# Side-chain swaps in a nanobody against xanthine phosphoribosyltransferase

The starting design was a nanobody modelled against xanthine phosphoribosyltransferase from Brevibacillus brevis. Its CDR2 lay along the target strands carrying Pro95 and Thr104, while CDR3 reached the helices bearing Lys141, Asp142 and Ala168. CDR1 touched Val134 and Pro95, and the framework leaned on target residues 85 to 88.

Target: MKELQERIVQDGKVLSASVLKVDAFLNHQVDPQLTMKIGQRFAELFAGENITKVVTIEASGIHFAMATSFALGVPFIYAKKKKAVTLTEEVYSAPVHSFTRQETYQISVSRQYLSKEDRVLIVDDFLATGAALVGLTNIVKDAGAHLVGVGAVIEKSFQEGRGLLEQAGVRIESLARIESMSPEGIHFIEEEPARV

Starting nanobody: QVQLQESGGGLVQPGGSLRLSCAASGDFSRVYEVGWYRQAPGHQRELVAVKILGYSPYYTESVKGRFTISRDNARKMVYLQMNSLKPEDTAVYYCNARLLFTADRDPSAYRYWGQGTQVTVSS

Predicted starting complex, target first:
């Protein structure tokens, strides 16, 4: 998505080879026009898949899931971060490791709103290590739902997350794929995504 | 498939220790996460500890500092070391494993449970 790549170059801040701040327009101060275009782009990419639900994780994925689900005409749900989990007939849960916090936490989704009849698109702001997306994938599979794919707004293609999801057979659509970055510039992957 | 069998439960006094073992059979190399859950009479099954391959374990608050989960890939074993046991730890303890692969080919094949082992903490 060219407009997104241009906006990342203009308003993004590269703090290191592995840290990109987009808090000016994506995940703290939110540009709603760009966010709605992002949602429309995911809806176009996954057109004809009969998606019934969009799934994300709180908090930074929610506005992208809302924009995407609005364009698809379906509801979205988000996993909540929890310290304690009772295995009830009420929730699906999965562990997620946070590299920034150096801890493992639980995410949960109510069983009432995710079932085997669902065709699910997962949407999130970043694909980096893939830990949160693997956790969401595990929840979708535990519900017996069909995972259509994963939409990531920004992908750090130099990290292991894409490889992990591809190894699991998961379809991935990323709107801005970063090959490398430094304070001197950001290099995007410009080629068509490989079909494997 | 993975099959799981717990052992090492029993009767212990408050302040005592037990080590639970979970023997896996089948393809343990694909197991992404391993965990221990417990169910006390009249309560729902709750998560005690979980370990994602290559990462730090998670522990529920009531067992932090007392319990330790570990995984031995060569022996296909999962352990729960339980120290400073309290009456509130009385439950059936279940071993659990979840595979990484999420391809939609075998819907019954992603999460596996053992049969459980009883832990009773009483004076």
């Amino acid at each position: 998505m060219k407009e997104l790549q241009e906006r990342i170059v203009q308003d993004g801040k590269v703090l290191s080879a592995s840290v990109l701040k987009v808090d000016a327009f994506l995940n703290h101060q939110v540009d709603p026009q760009l966010t709605m275009k992002i949602g429309q782009r995911f809806a176009e990419l996954f057109a004809g898949e009969n998606i019934t639900k969009v799934v994300t994780i709180e908090a930074s994925g929610i506005h992208f899931a809302m924009a995407t689900s609005f364009a698809l005409g379906v509801p979205f749900i988000y996993a909540k971060k929890k310290k304690a989990v009772t295995l009830t007939e009420e929730v699906y849960s999965a562990p997620v490791h946070s590299f920034t916090r150096q801890e493992t936490y639980q995410i949960s989704v109510s069983r009432q709103y995710l079932s085997k009849e669902d065709r699910v698109l997962i949407v999130d702001d970043f694909l980096a290590t893939g830990a949160a997306l693997v956790g969401l994938t595990n929840i979708v599979k535990d519900a017996g739902a069909h995972l259509v794919g994963v939409g990531a707004v920004i992908e750090k293609s130099f990290q292991e997350g894409r490889g992990l999801l591809e190894q699991a057979g998961v379809r991935i659509e990323s709107l801005a794929r970063i090959e490398s970055m430094s304070p001197e510039g950001i290099h995007f992957i410009e080629e068509e995504p490989a079909r494997v | 498939q993975v099959q799981l069998q717990e052992s090492g439960g029993g009767l212990v006094q408050p302040g005592g220790s037990l080590r639970l073992s979970c023997a896996a059979s089948g393809d343990f190399s694909r197991v992404y996460e391993v965990g221990w859950y417990r169910q006390a009479p009249g309560h729902q099954r709750e998560l005690v500890a979980v370990k994602i391959l290559g990462y730090s374990p998670y522990y529920t608050e009531s067992v932090k500092g007392r319990f330790t989960i570990s995984r031995d890939n060569a022996r296909k074993m999962v352990y729960l070391q339980m120290n400073s046991l309290k009456p509130e730890d009385t439950a059936v303890y279940y071993c659990n494993a979840r595979l990484l692969f999420t391809a939609d080919r075998d819907p019954s094949a992603y999460r596996y449970w053992g049969q459980g082992t009883q832990v009773t903490v009483s004076s």

Numbering runs sequentially along each chain, without an antibody scheme. All structures and binding changes here were computed, and none was measured.

## Arg98Tyr

The first design, Arg98Tyr, was predicted to bind far more weakly than the start. In CDR3, Arg98 had formed a salt bridge with the target's Asp142, packed on Asn138 and hydrogen-bonded to the Ser93 backbone. The variant had no reliable pose, so this loop apparently could not make up for the lost charge pair.

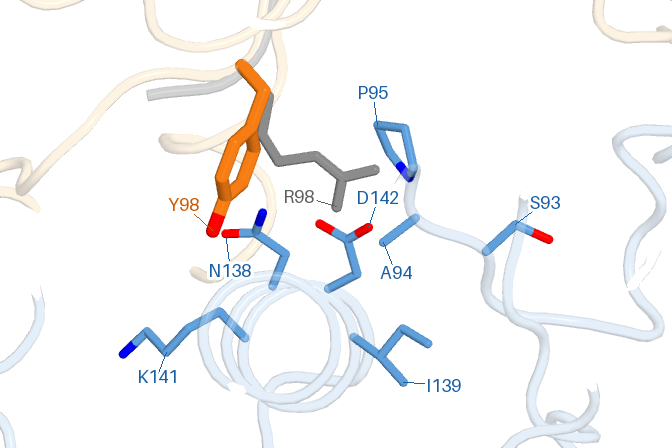
Arg98Tyr near target Ser93, Asn138 and Asp142, with the old side chain gray, the new one orange and target residues blue. The close-ups each come from a single predicted structure, whose polar contacts are dashed; the text goes by what most predictions agree on, which may be fewer bonds.

## Phe101Gly

Introduced into the starting design, Phe101Gly produced a large loss in predicted binding. The CDR3 ring had rested on the target's helical Ala168. Glycine removed that nonpolar cover and probably loosened the loop, and no convincing complex emerged.

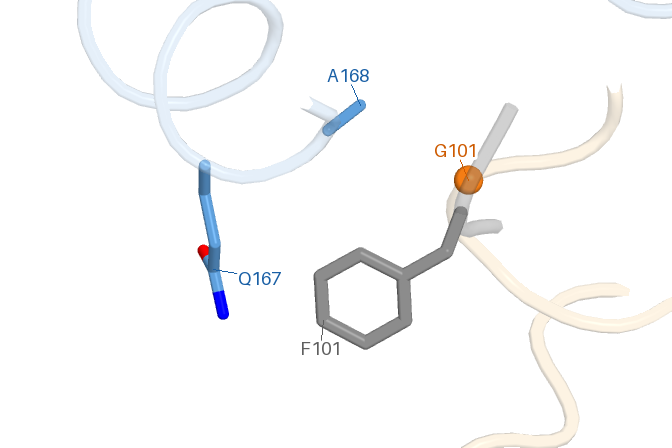
Phe101Gly beside target Gln167 and Ala168.

## Phe101Gly + Thr102Ile

With Phe101Gly + Thr102Ile, modelled binding improved, and this design became the running best. Gly101 gave up the ring's packing on target Ala168 but took over Thr102's backbone hydrogen bond to Lys141. Ile102 paired its backbone with that of Ala168. The binder's Tyr110 also gained a hydrogen bond to the Lys141 backbone, while framework Gln44 left target Thr88.

CDR3 seemed to have shifted along the helices. Since the glycine alone had fared badly, isoleucine made the difference in this setting, though it was never tried by itself.

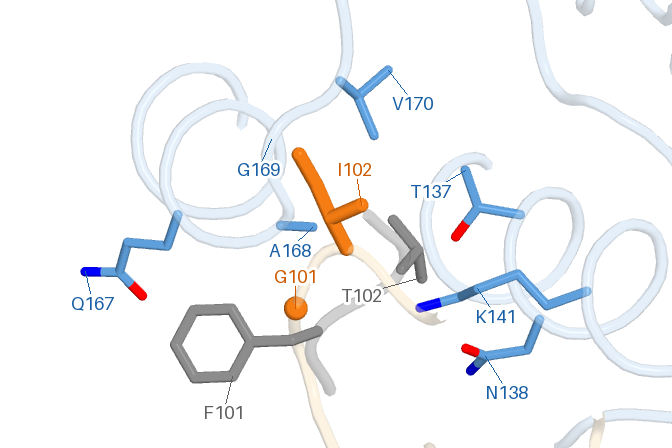
Phe101Gly + Thr102Ile among target Lys141, Ala168, Gly169 and Val170.

## Arg98Tyr + Ala103Pro

The design carrying Arg98Tyr + Ala103Pro was expected to bind much more weakly than the running best. Arg98 had still held target Asp142 and Asn138, whereas Ala103, also in CDR3, had only grazed Lys141. Removing the charge or stiffening the loop could each explain why no dependable pose was found.

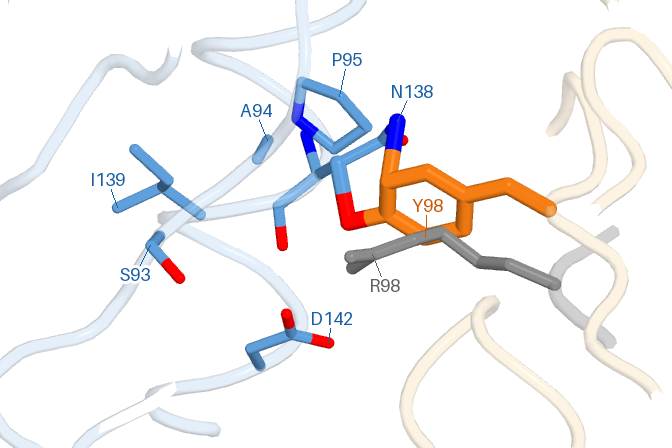
Arg98Tyr near target Asn138 and Asp142.

## Tyr32Trp + Tyr58Asn

Tyr32Trp + Tyr58Asn brought a steep drop in predicted binding. Tyr32 in CDR1 had packed on target Val134, and Tyr58 in CDR2 had spread over Lys83, Thr104, Tyr105 and Gln106. The new pose was uncertain. Tryptophan may have crowded the helix, or asparagine may have covered too little of the strand.

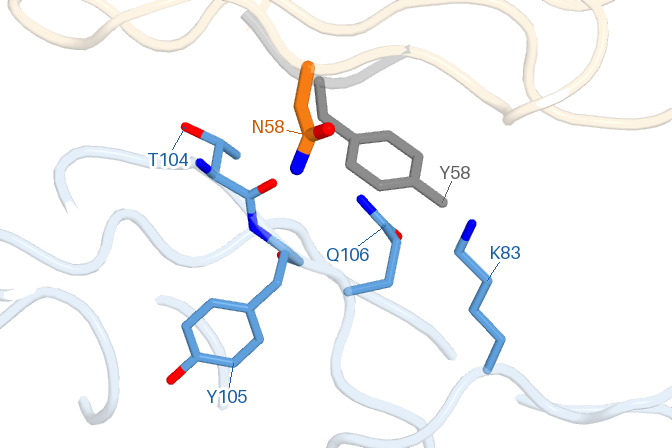
Tyr58Asn beside target Lys83, Thr104, Tyr105 and Gln106.

## Ala103Pro

When Ala103Pro went in alone, computed binding weakened sharply. The complex could not be placed with confidence, and alanine's faint contact with target Lys141 hardly explained that. Proline lacks a backbone NH and restricts the chain, so it may have blocked a shape that CDR3 needed.

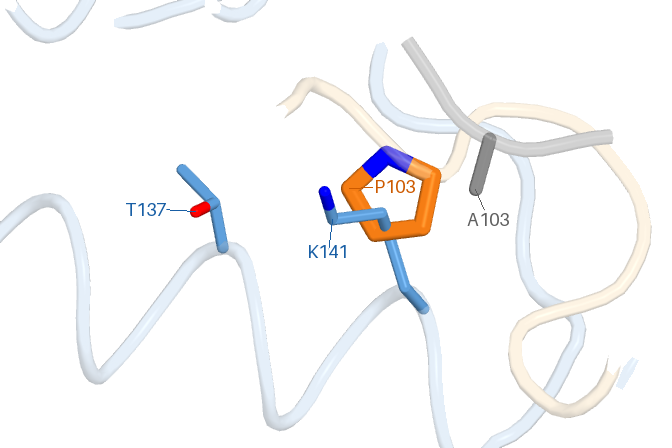
Ala103Pro near target Thr137 and Lys141.

## Val50Thr + Tyr58Lys

The Val50Thr + Tyr58Lys design was predicted to bind far less well than the running best, and lacked a trustworthy pose. Both swaps made CDR2 more polar. Threonine put a hydroxyl where valine had packed on target Pro95, and lysine replaced the ring on the Thr104 strand with a positive charge near target Lys83. Either could have been responsible.

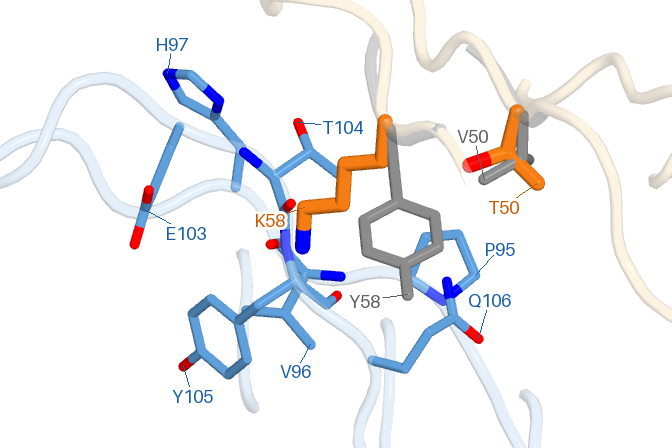
Val50Thr + Tyr58Lys against target Pro95, Thr104 and Gln106.

## Tyr55Phe + Arg105Ser

Tyr55Phe + Arg105Ser caused a large loss in modelled binding and left the pose unresolved. Tyr55 in CDR2 had packed on target His97 and Phe99, while Arg105 in CDR3 had lain against His146, close to the like-charged Arg119. Keeping the ring and easing that repulsion might have seemed harmless, but the hydroxyl or arginine's packing may have mattered more.

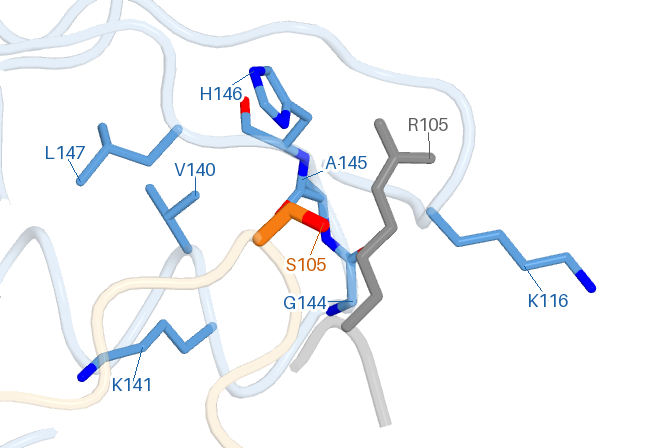
Arg105Ser near target Lys141, His146 and Leu147.

## Tyr58Phe + Gly101Glu

With Tyr58Phe + Gly101Glu, predicted binding weakened, though less severely than in the other losses so far. No firm pose showed whether phenylalanine kept tyrosine's packing on the target's Thr104 strand. Glutamate might have paired with target Lys141, but could also have disturbed the backbone hydrogen bond that Gly101 made to it.

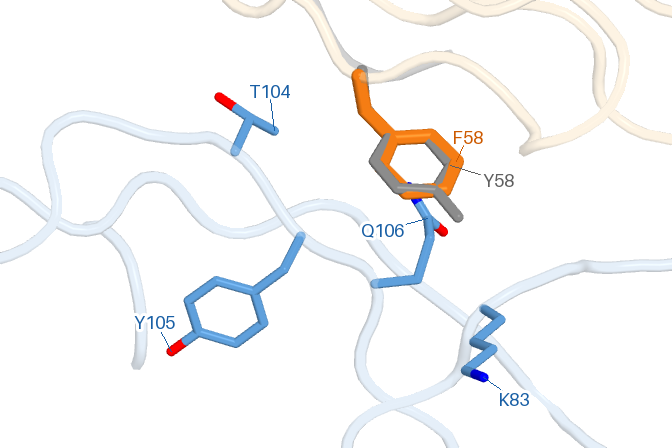
Tyr58Phe beside target Lys83, Thr104, Tyr105 and Gln106.

## Tyr58Asp + Tyr110Trp

Tyr58Asp + Tyr110Trp gave a binder computed to be much weaker than the running best, with no settled pose. Aspartate offered a charge to target Lys83 but little surface for the strand. In CDR3, Tyr110 had packed on and hydrogen-bonded with target Lys141 and Asp142, an arrangement that the bulkier tryptophan, lacking a hydroxyl, may not have matched.

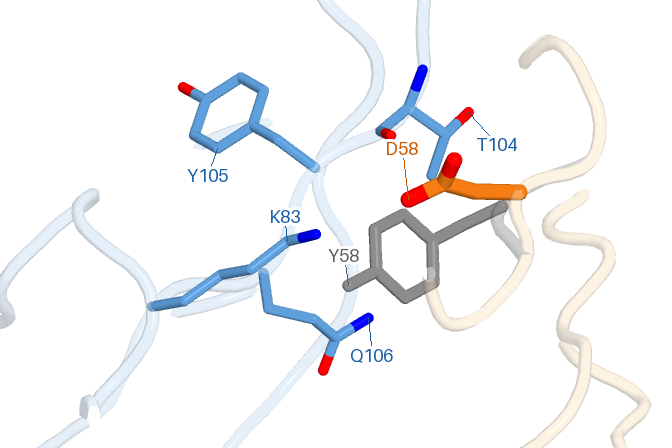
Tyr58Asp near target Lys83, Thr104 and Gln106.

## Gly54Asp

Introduced into the running best, Gly54Asp produced a gain in predicted binding and was carried forward. This CDR2 position made no lasting target contact before or after, and framework Leu47 even lost its packing on target Gln106. The contacts did not explain the gain, although aspartate often suits turns and may have steadied the loop.

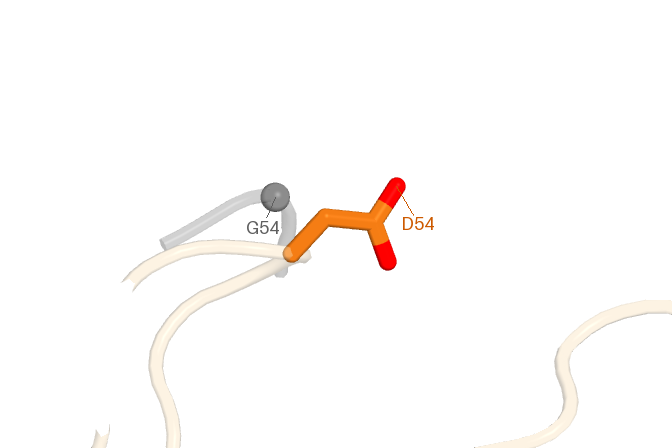
Gly54Asp, with no target residue close enough to draw.

## Tyr32Gly + Ile52Leu

After Tyr32Gly + Ile52Leu, expected binding fell a long way and the pose became unreliable. Glycine removed the CDR1 ring from target Val134. Leucine kept the size of Ile52 in CDR2 but moved its branch point, possibly spoiling the fit on target Pro95 and Val96.

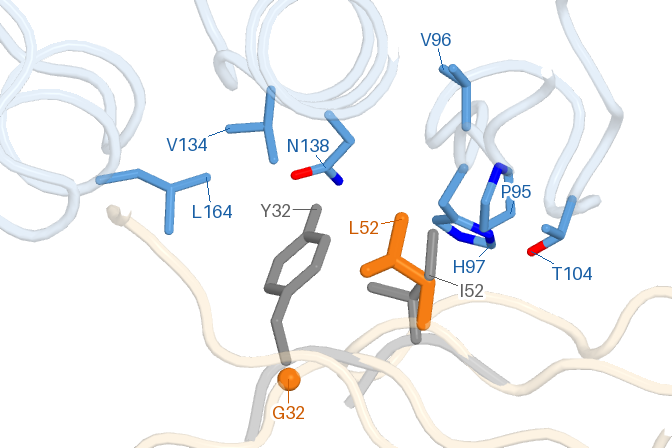
Tyr32Gly + Ile52Leu near target Pro95, Val96 and Val134.

## Arg98Tyr + Leu99Pro

The Arg98Tyr + Leu99Pro design was predicted to bind more strongly and became the running best. In place of arginine's salt bridge, Tyr98 hydrogen-bonded to target Asp142 and the Asn138 backbone, and packed along Asn138, Lys141 and Asp142. Leu99 had barely reached Lys141, but Pro99 made a backbone hydrogen bond to it. The binder's Ala103 and Ala109 also engaged that lysine, while Tyr110 lost its packing there and its hydrogen bonds to Asp142.

Tyrosine at 98 had fared badly in earlier designs, so proline may have shaped CDR3 to present the ring. Gly54Asp had also arrived since then, however, and Leu99Pro was never tried alone.

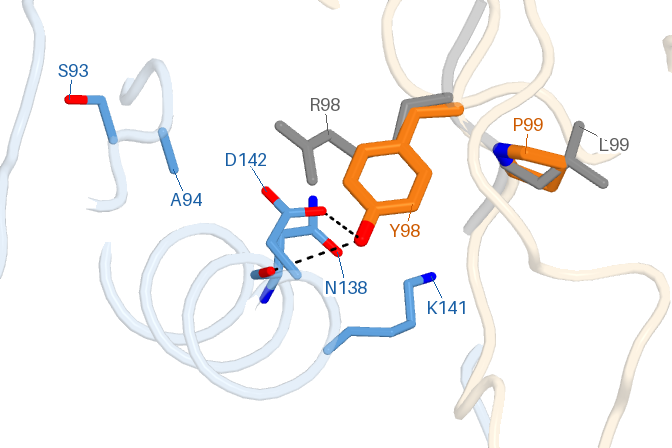
Arg98Tyr + Leu99Pro beside target Asn138, Lys141 and Asp142.

## Pro57Ile

Pro57Ile led to a large loss in computed binding. Both residues only brushed target Thr104, but their CDR2 neighbours changed: Ser56 lost its backbone hydrogen bond to Thr104, and Tyr58 came off Gln106. New packing of Ser56 on target His97 and Leu100 on Val134 did not compensate. Proline had probably held its neighbours in position along the strand.

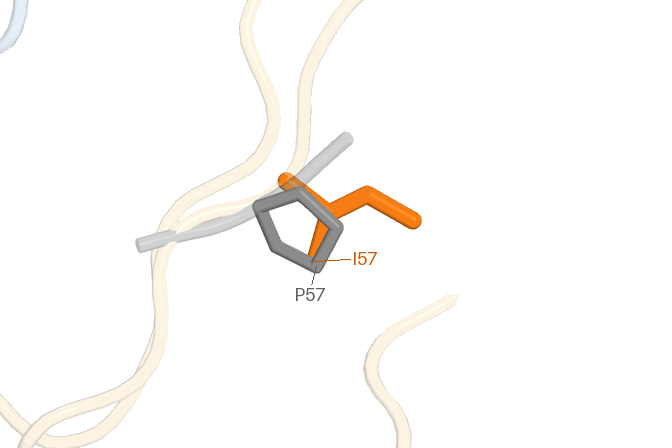
Pro57Ile, with no target residue near enough to be shown.

## Asp104Gly

With Asp104Gly, modelled binding weakened greatly and no credible pose remained. This CDR3 aspartate had hydrogen-bonded to His146 in a target loop. Glycine removed the side chain and added flexibility, and either effect could have unseated CDR3.

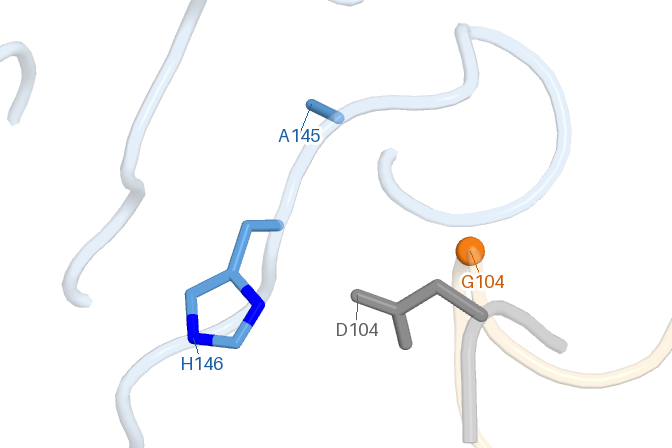
Asp104Gly beside target Ala145 and His146.

## Tyr98Phe + Leu100Ile

The Tyr98Phe + Leu100Ile design was predicted to bind far more weakly than the running best, and its pose was in doubt. Phenylalanine lacked the hydroxyl that Tyr98 could offer target Asn138 and Asp142. Isoleucine changed the shape that Leu100 had packed on Gln167 and Ala168. The lost hydrogen bonding was a plausible cause, but the swaps were not separated.

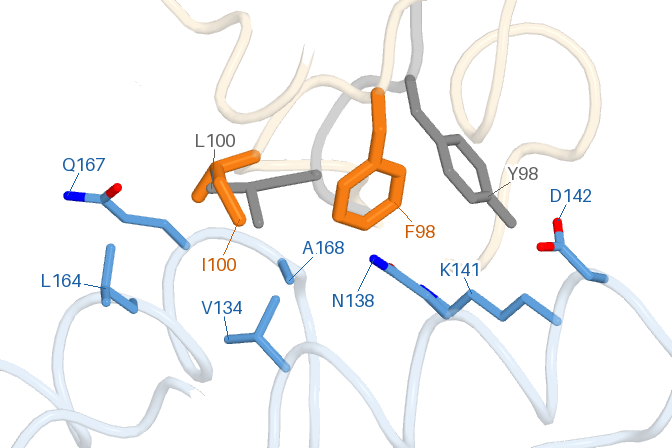
Tyr98Phe + Leu100Ile near target Asn138, Asp142, Gln167 and Ala168.

## The final design and what the target wants

The best design combined Gly54Asp + Arg98Tyr + Leu99Pro + Phe101Gly + Thr102Ile. It had a confidently modelled interface and was predicted to bind far better than the start.

Final nanobody: QVQLQESGGGLVQPGGSLRLSCAASGDFSRVYEVGWYRQAPGHQRELVAVKILDYSPYYTESVKGRFTISRDNARKMVYLQMNSLKPEDTAVYYCNAYPLGIADRDPSAYRYWGQGTQVTVSS

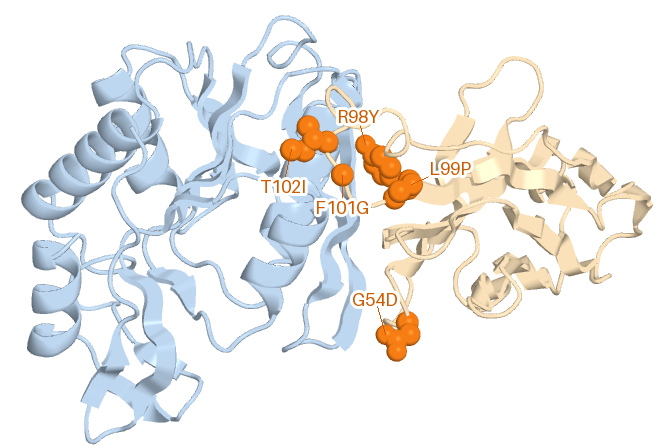
The whole final complex, with the target pale blue, the binder pale orange and side chains that differ from the start as orange spheres.

On the target's helices, the predictions favored a CDR3 that offered backbone hydrogen bonds to Lys141, from Pro99, Gly101 and Ala109. Target Asp142 suited partners that could hydrogen-bond or pair charges, namely Tyr98 and Arg111, and His146 suited the carboxylate of Asp104. Packing came from Tyr32 on target Val134 and Leu164, Leu100 on Gln167 and Ala168, and Ile102 on Gly169 and Val170.

Along the strands, they favored nonpolar Val50 and Ile52 on target Pro95, with tyrosines at binder positions 55 and 58 covering His97, Phe99, Thr104 and Gln106. Much of that evidence came from paired swaps. Pro57 and Asp54 were preferred despite little or no contact.

The clearest things to avoid were proline at binder position 103, isoleucine at 57 and glycine at 104. Tyr98 and Gly101 each hurt predicted binding when introduced alone and were favored only alongside a neighbouring swap, so they are best kept with Pro99 and Ile102, respectively.